The target is the protein with UniProt accession Q8WWC4. Its binding site is a largely helical surface of aromatic, aliphatic and basic side chains, with a strand alongside.

Target sequence: STEEKPQQHQKTKMIVLGFSNPINWVRTRIKAFLIWAYFDKEFSITEFSEGAKQAFAHVSKLLSQCKFDLLEELVAKEVLHALKEKVTSLPDNHKNALAANIDEIVFTSTGDISIYYDEKGRKFVNILMCFWYLTSANIPSETLRGASVFQVKLGNQNVETKQLLSASYEFQREFTQGVKPDWTIARIEHSKLLE

Starting minibinder, 101 residues: TDEWSWKAFEKYKQGDLDKALEIFKELVKKYPDHLEALVLMGMLYMEKGDPRKAIEVLETAISMAPEHVNIYKQLGEMLQELGKHEEAEKYRQKAERLRNE

Structure prediction before any mutation:
Amino acid sequence: STEEKPQQHQKTKMIVLGFSNPINWVRTRIKAFLIWAYFDKEFSITEFSEGAKQAFAHVSKLLSQCKFDLLEELVAKEVLHALKEKVTSLPDNHKNALAANIDEIVFTSTGDISIYYDEKGRKFVNILMCFWYLTSANIPSETLRGASVFQVKLGNQNVETKQLLSASYEFQREFTQGVKPDWTIARIEHSKLLE
Amino acid sequence: TDEWSWKAFEKYKQGDLDKALEIFKELVKKYPDHLEALVLMGMLYMEKGDPRKAIEVLETAISMAPEHVNIYKQLGEMLQELGKHEEAEKYRQKAERLRNE
């Protein structure tokens, strides 16, 4: 039995991503303040981001296990309907790669925040969250071209190969007076796995 | 006042920072203690690339409402982004003291 070596060598090119844009930082702050000022005085983007990270870990695990019934209260119906066949048809190792352990989410960023009213005057906020996480699922590197592969040395002598994957979840909440304050996931993308 | 702030936000969404600022300036003229408008003006000045005006406006808000925790938090975060860490820490500590009172 021959052990295949990890392909690759890109230990570290995580240096600079969208974070080099301080205008995005200001725009995110303005929109978070507007939500606080006009929609919900209890809103905090920091607390939202922490909750979104927990939700991502929970939902991604349920997706990997094909537990779609448990997702019906968390994910918009049309999104879940579109995902069922895609997830079910994935090979087992790809399904396992969907699941993000909370301790292996290495980076979280806030993307676009949309604040709007629909034609009926209902108030909505959509927040895009992007997550980067490590996985031990063993996916062939040609399937994930462009994904970063890491060798992680455990303090003893084993080298564990982990892949860095990303996902984007868009959260939506209706802030109309009298509506229950629940966030629903209105869009799910797992880069290279669910396209 | 909410209607005025929404009009300013619509101009902001169109990319017209100067018009949004003008609307907030008129709102503050009529309602000088409208602290949310002052905070938003500070943030708009930051987006325009005028951090001195941003700090000036937030300090004005503090002088009008020296016990409002959120204003100190906003100024501290703004100063931290500008690299003025000592001043940012002072305002963050002030916000913590006020929150615990």
């Amino acid at each position: 039995s021959t052990e295949e070596k990890p392909q690759q060598h890109q230990k570290t090119k995580m240096i600079v991503l969208g974070f080099s844009n301080p205008i995005n930082w200001v725009r995110t702050r303005i929109k978070a303040f507007l939500i606080w000022a006009y929609f919900d005085k209890e809103f905090s983007i920091t607390e939202f981001s922490e909750g979104a990270k927990q939700a991502f870990a929970h939902v991604s695990k349920l997706l990997s296990q094909c537990k779609f019934d448990l997702l019906e209260e968390l994910v918009a119906k049309e999104v879940l309907h579109a995902l069922k066949e895609k997830v079910t048809s994935l090979p087992d190792n790809h399904k396992n790669a969907l699941a993000a352990n909370i301790d292996e989410i290495v980076f979280t960023s806030t993307g676009d925040i949309s604040i709007y009213y629909d034609e009926k005057g209902r108030k909505f906020v959509n927040i895009l969250m992007c997550f980067w996480y490590l996985t031990s699922a063993n996916i062939p590197s040609e399937t994930l071209r462009g994904a970063s592969v890491f060798q992680v040395k455990l303090g003893n002598q084993n080298v564990e190969t982990k892949q860095l994957l990303s996902a984007s979840y868009e959260f939506q909440r209706e802030f109309t007076q009298g509506v229950k304050p629940d966030w629903t996931i209105a869009r799910i993308e797992h880069s290279k796995l669910l396209e | 006042t909410d209607e005025w702030s929404w009009k300013a936000f619509e101009k902001y969404k169109q990319g017209d920072l100067d018009k949004a600022l003008e609307i907030f300036k008129e709102l503050v003229k009529k309602y000088p203690d409208h602290l949310e408008a002052l905070v938003l003006m500070g943030m708009l000045y930051m987006e325009k690339g005028d951090p001195r005006k941003a700090i000036e406006v937030l300090e004005t808000a503090i002088s009008m409402a020296p016990e409002h925790v959120n204003i100190y938090k906003q100024l501290g975060e703004m100063l931290q982004e500008l690299g003025k860490h000592e001043e940012a820490e002072k305002y963050r500590q002030k916000a913590e003291r006020l929150r615990n009172e």

The site spans target residues S20 to K41, plus I115 and Y117 on the strand, and the binder meets it with helices 1, 3 and 5. Every structure and binding outcome here comes from prediction, not measurement. Each mutant is compared with the parent sequence, meaning the best design so far.

Problem: Assess whether M43S damages binding to the target.

Solution: It does; predicted binding suffers. In binder helix 3, M43 rests against target I30 and F33, while the mutant has no reliable pose. Serine is probably too small and polar to cover this hydrophobic patch. M43 stays.

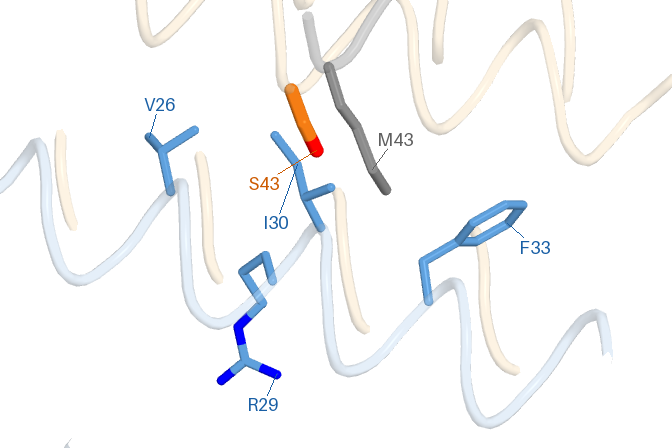
M43S beside target V26, R29, I30 and F33, with the old side chain gray, the new one orange and target residues blue. Here and below, any dashes link polar atoms that lie close in one sampled model; a bond that most other predictions lack is treated as absent in the text.

Problem: Does S5Q reduce binding to the target?

Solution: Yes, it reduces predicted binding. S5 in binder helix 1 touches and hydrogen-bonds to target Y38. The mutant cannot be placed confidently, perhaps because glutamine is too long for that close fit. S5 is retained.

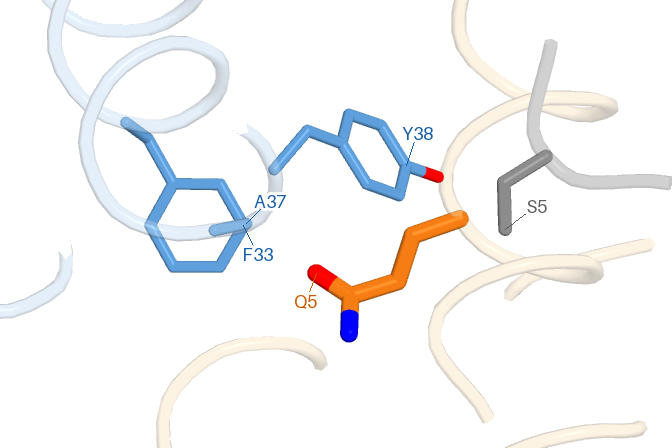
S5Q near target F33, A37 and Y38.

Problem: Characterise the binding outcome of M46L.

Solution: Improved binding is predicted. Both side chains reach target V26 from binder helix 3, so the contacts alone do not explain the gain. Leucine is less flexible and may lose less freedom on binding. M46L enters the parent sequence.

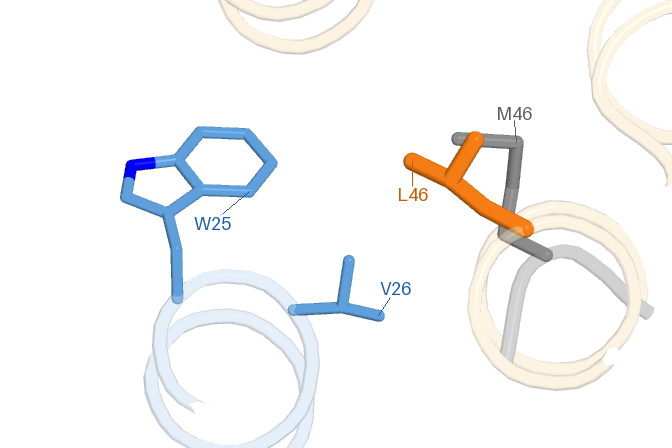
M46L with target W25 and V26.

Problem: If the L46D and E81F double mutant were made, would it lose grip on the target?

Solution: Yes, its grip is expected to loosen greatly. Binder L46 meets target V26, and E81 in helix 5 lies against target W25; the mutant yields no dependable complex. A charge beside valine is plausibly costly, but the two effects cannot be separated. Neither substitution is kept.

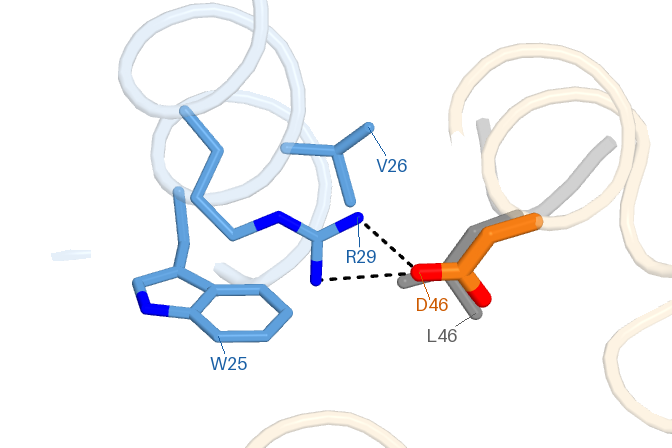
L46D near target W25, V26 and R29.

Problem: True or false: E81S weakens binding to the target.

Solution: True, modelled binding becomes weaker. Serine still touches target W25, but binder W6 loses target I115, and binder E36 loses its salt bridge to target K41. These losses elsewhere suggest a shift in how the binder sits. E81 stays.

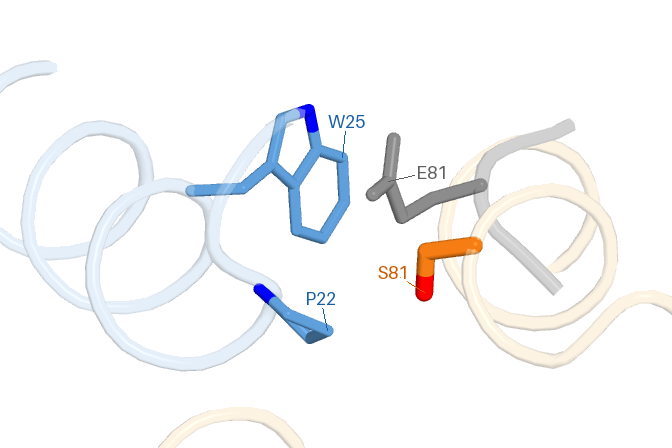
E81S beside target P22 and W25.

Problem: Assess whether D2V with F9I damages binding.

Solution: It does; predicted binding suffers badly. In binder helix 1, D2 contacts target Y38 and F9 spans target L34 and I115. The mutant's placement is uncertain. Isoleucine may lack the ring's reach, though valine could also contribute. Both are discarded.

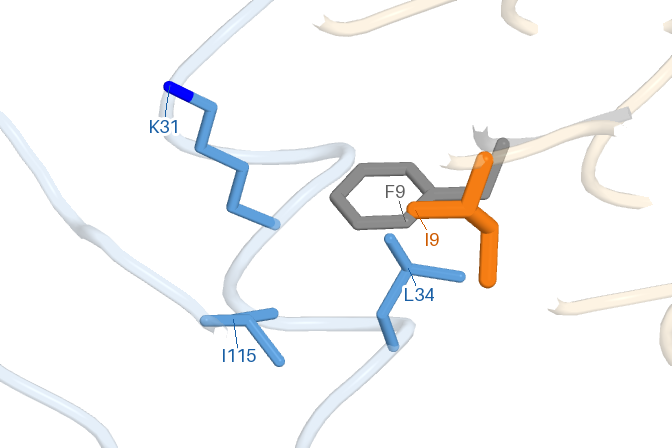
F9I with target K31, L34 and I115.

Problem: Does D2E with M43L reduce binding?

Solution: No, it greatly increases predicted binding. Binder E2 keeps the contact with target Y38, while L43 meets target R29 and I30 where methionine met I30 and F33. Leucine may fit the helix better, or glutamate's reach may help; neither is tested alone. Both join the parent sequence.

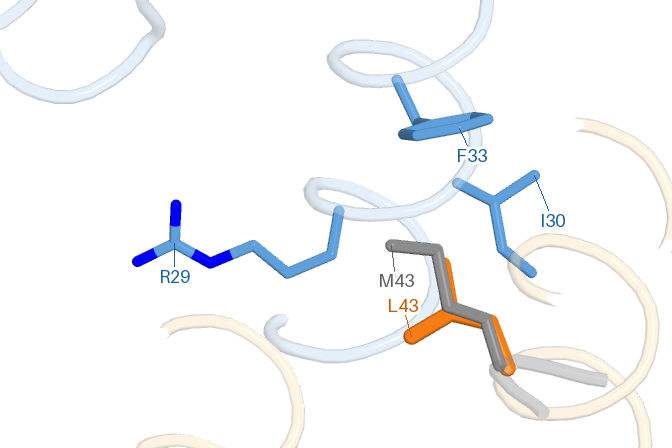
M43L beside target R29, I30 and F33.

Problem: Characterise the binding outcome of K13H.

Solution: Severely impaired binding is predicted, with no trustworthy pose. K13 in binder helix 1 only grazes target I115, so its contacts do not explain so large a loss. Lysine remains.

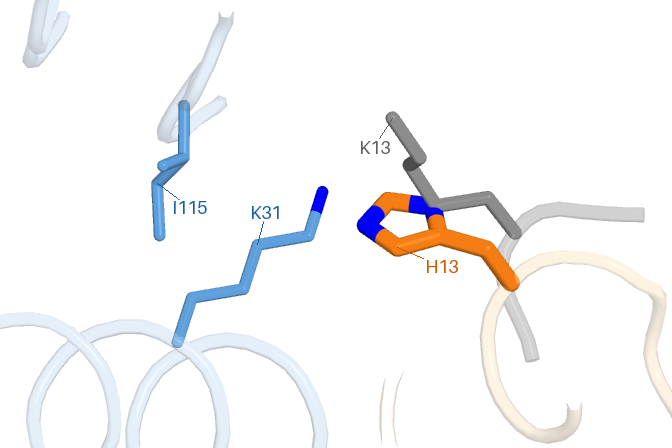
K13H near target K31 and I115.

Problem: If the L40M mutant were made, would it lose grip on the target?

Solution: Yes, its modelled grip loosens sharply. L40 in binder helix 3 nestles against target F33 and L34, and methionine gives no convincing bound arrangement. As both are hydrophobic, leucine's branched shape probably matters. L40 is kept.

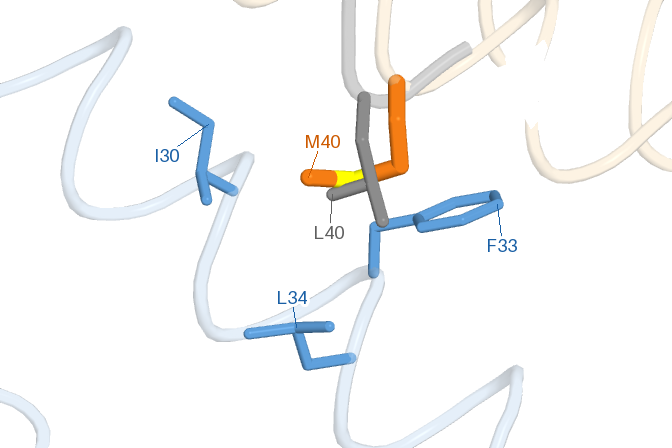
L40M with target I30, F33 and L34.

Problem: True or false: L46S makes the design a weaker binder.

Solution: True, it is predicted to be far weaker. The mutant cannot be positioned reliably, and serine presumably fails to cover target V26 as leucine or methionine does. The parent sequence keeps L46.

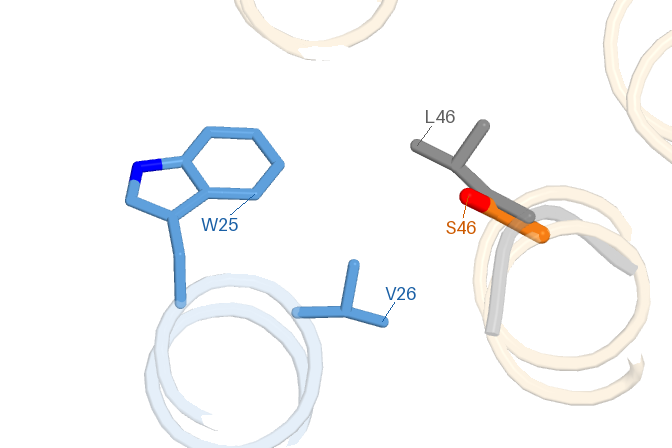
L46S beside target W25 and V26.

Problem: Assess whether N70M damages binding.

Solution: It doesn't; computed binding improves. N70 in binder helix 5 just brushes target W36, whereas methionine lies against both F33 and W36. Binder Q74 also gains contact with target F33. A longer, nonpolar side chain seems to suit these rings, and N70M is carried forward.

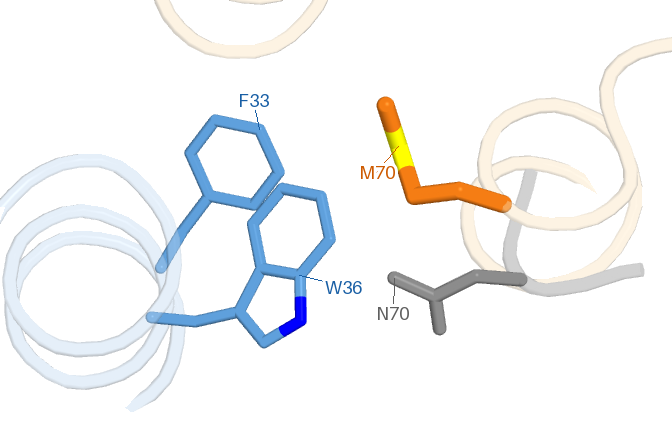
N70M near target F33 and W36.

Problem: Does E47V with E81N reduce binding?

Solution: Yes, it reduces predicted binding heavily, leaving the pose uncertain. In the parent sequence, E47 of helix 3 contacts target V26 and forms a salt bridge with R27, while binder E81 touches target W25 and hydrogen-bonds to S20. Valine cannot pair with arginine and asparagine may fall short, so either could be responsible. Both glutamates stay.

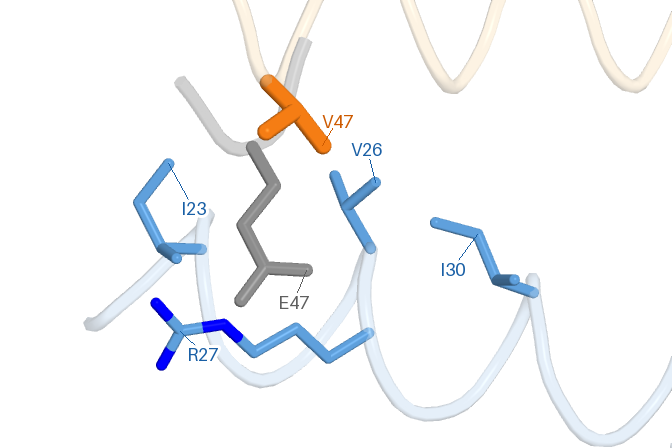
E47V with target I23, V26, R27 and I30.

Problem: Characterise the binding outcome of E2F.

Solution: Predicted binding is about unchanged. Phenylalanine keeps target Y38 and adds F39. Binder K13 gains a hydrogen bond to the target's I115 backbone, and binder H34 one to target Y38. However, binder W6 trades target L34, Y38 and F39 for Y117. Gains and losses appear to cancel, and E2 remains.

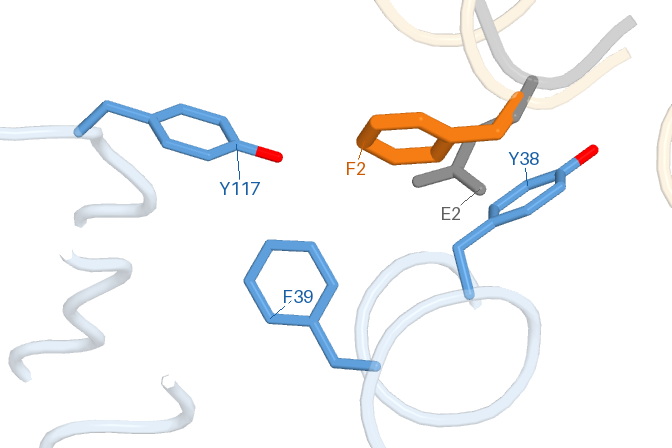
E2F beside target Y38, F39 and Y117.

Problem: If the E36V and L46D double mutant were made, would it lose grip on the target?

Solution: Yes, a much looser grip is predicted. In binder helix 3, V36 keeps target F33 and adds A37 and Y38, but gives up the salt bridge to K41. Binder D46 leaves target V26 to pair with R29.

Elsewhere, binder E47 and E77 lose their salt bridges to target R27 and R29, and binder Q74 loses target F33. New contacts from binder Y12, L43 and L44 apparently cannot compensate. Aspartate may draw R29 away from E77, though neither substitution is isolated. Both are dropped.

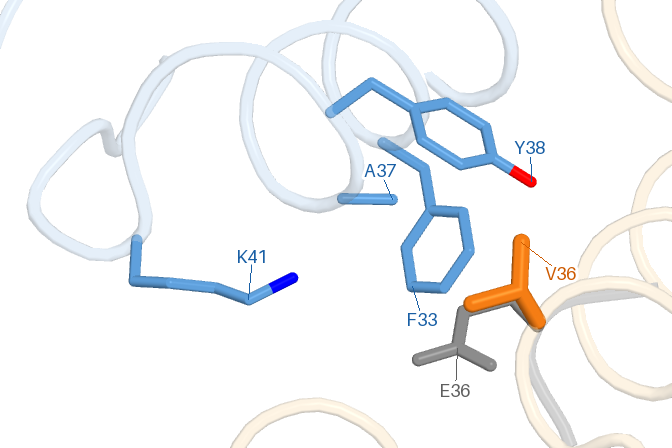
E36V near target F33, A37, Y38 and K41.

The best design overall carries D2E, M43L, M46L and N70M, and is predicted to bind far better than the start, with a confidently modelled interface.

Final sequence: TEEWSWKAFEKYKQGDLDKALEIFKELVKKYPDHLEALVLMGLLYLEKGDPRKAIEVLETAISMAPEHVMIYKQLGEMLQELGKHEEAEKYRQKAERLRNE

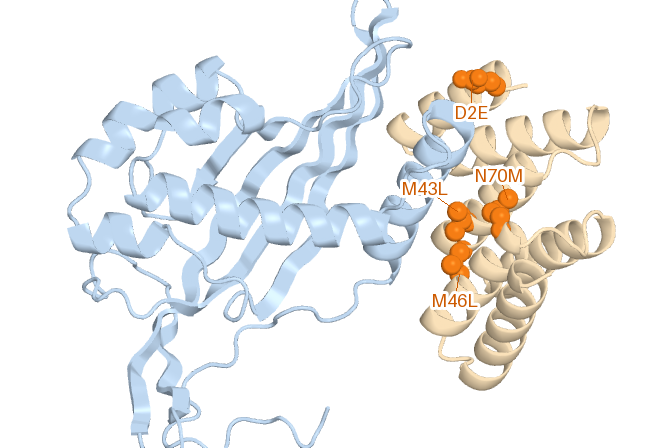
The final complex, with the target pale blue, the binder pale orange and side chains that differ from the start as orange spheres.

The predictions favor a hydrophobic centre on the binder: leucines at 40, 43 and 46 along the target helix from V26 to L34, and methionine at 70 against target F33 and W36. In binder helix 1, aromatic W6, F9 and Y12 extend this surface, a small serine at 5 hydrogen-bonds to target Y38, and position 2 accepts glutamate or phenylalanine. Around the centre, binder E36, E47 and E77 pair with target K41, R27 and R29, while binder E81 meets target S20 and W25.

They disfavor small polar side chains at binder positions 43 and 46, glutamine at 5, histidine at 13, serine at 81, and combinations that remove F9 or the salt bridges. Shape appears to count as well as hydrophobicity, since leucine outperforms methionine at both 40 and 46.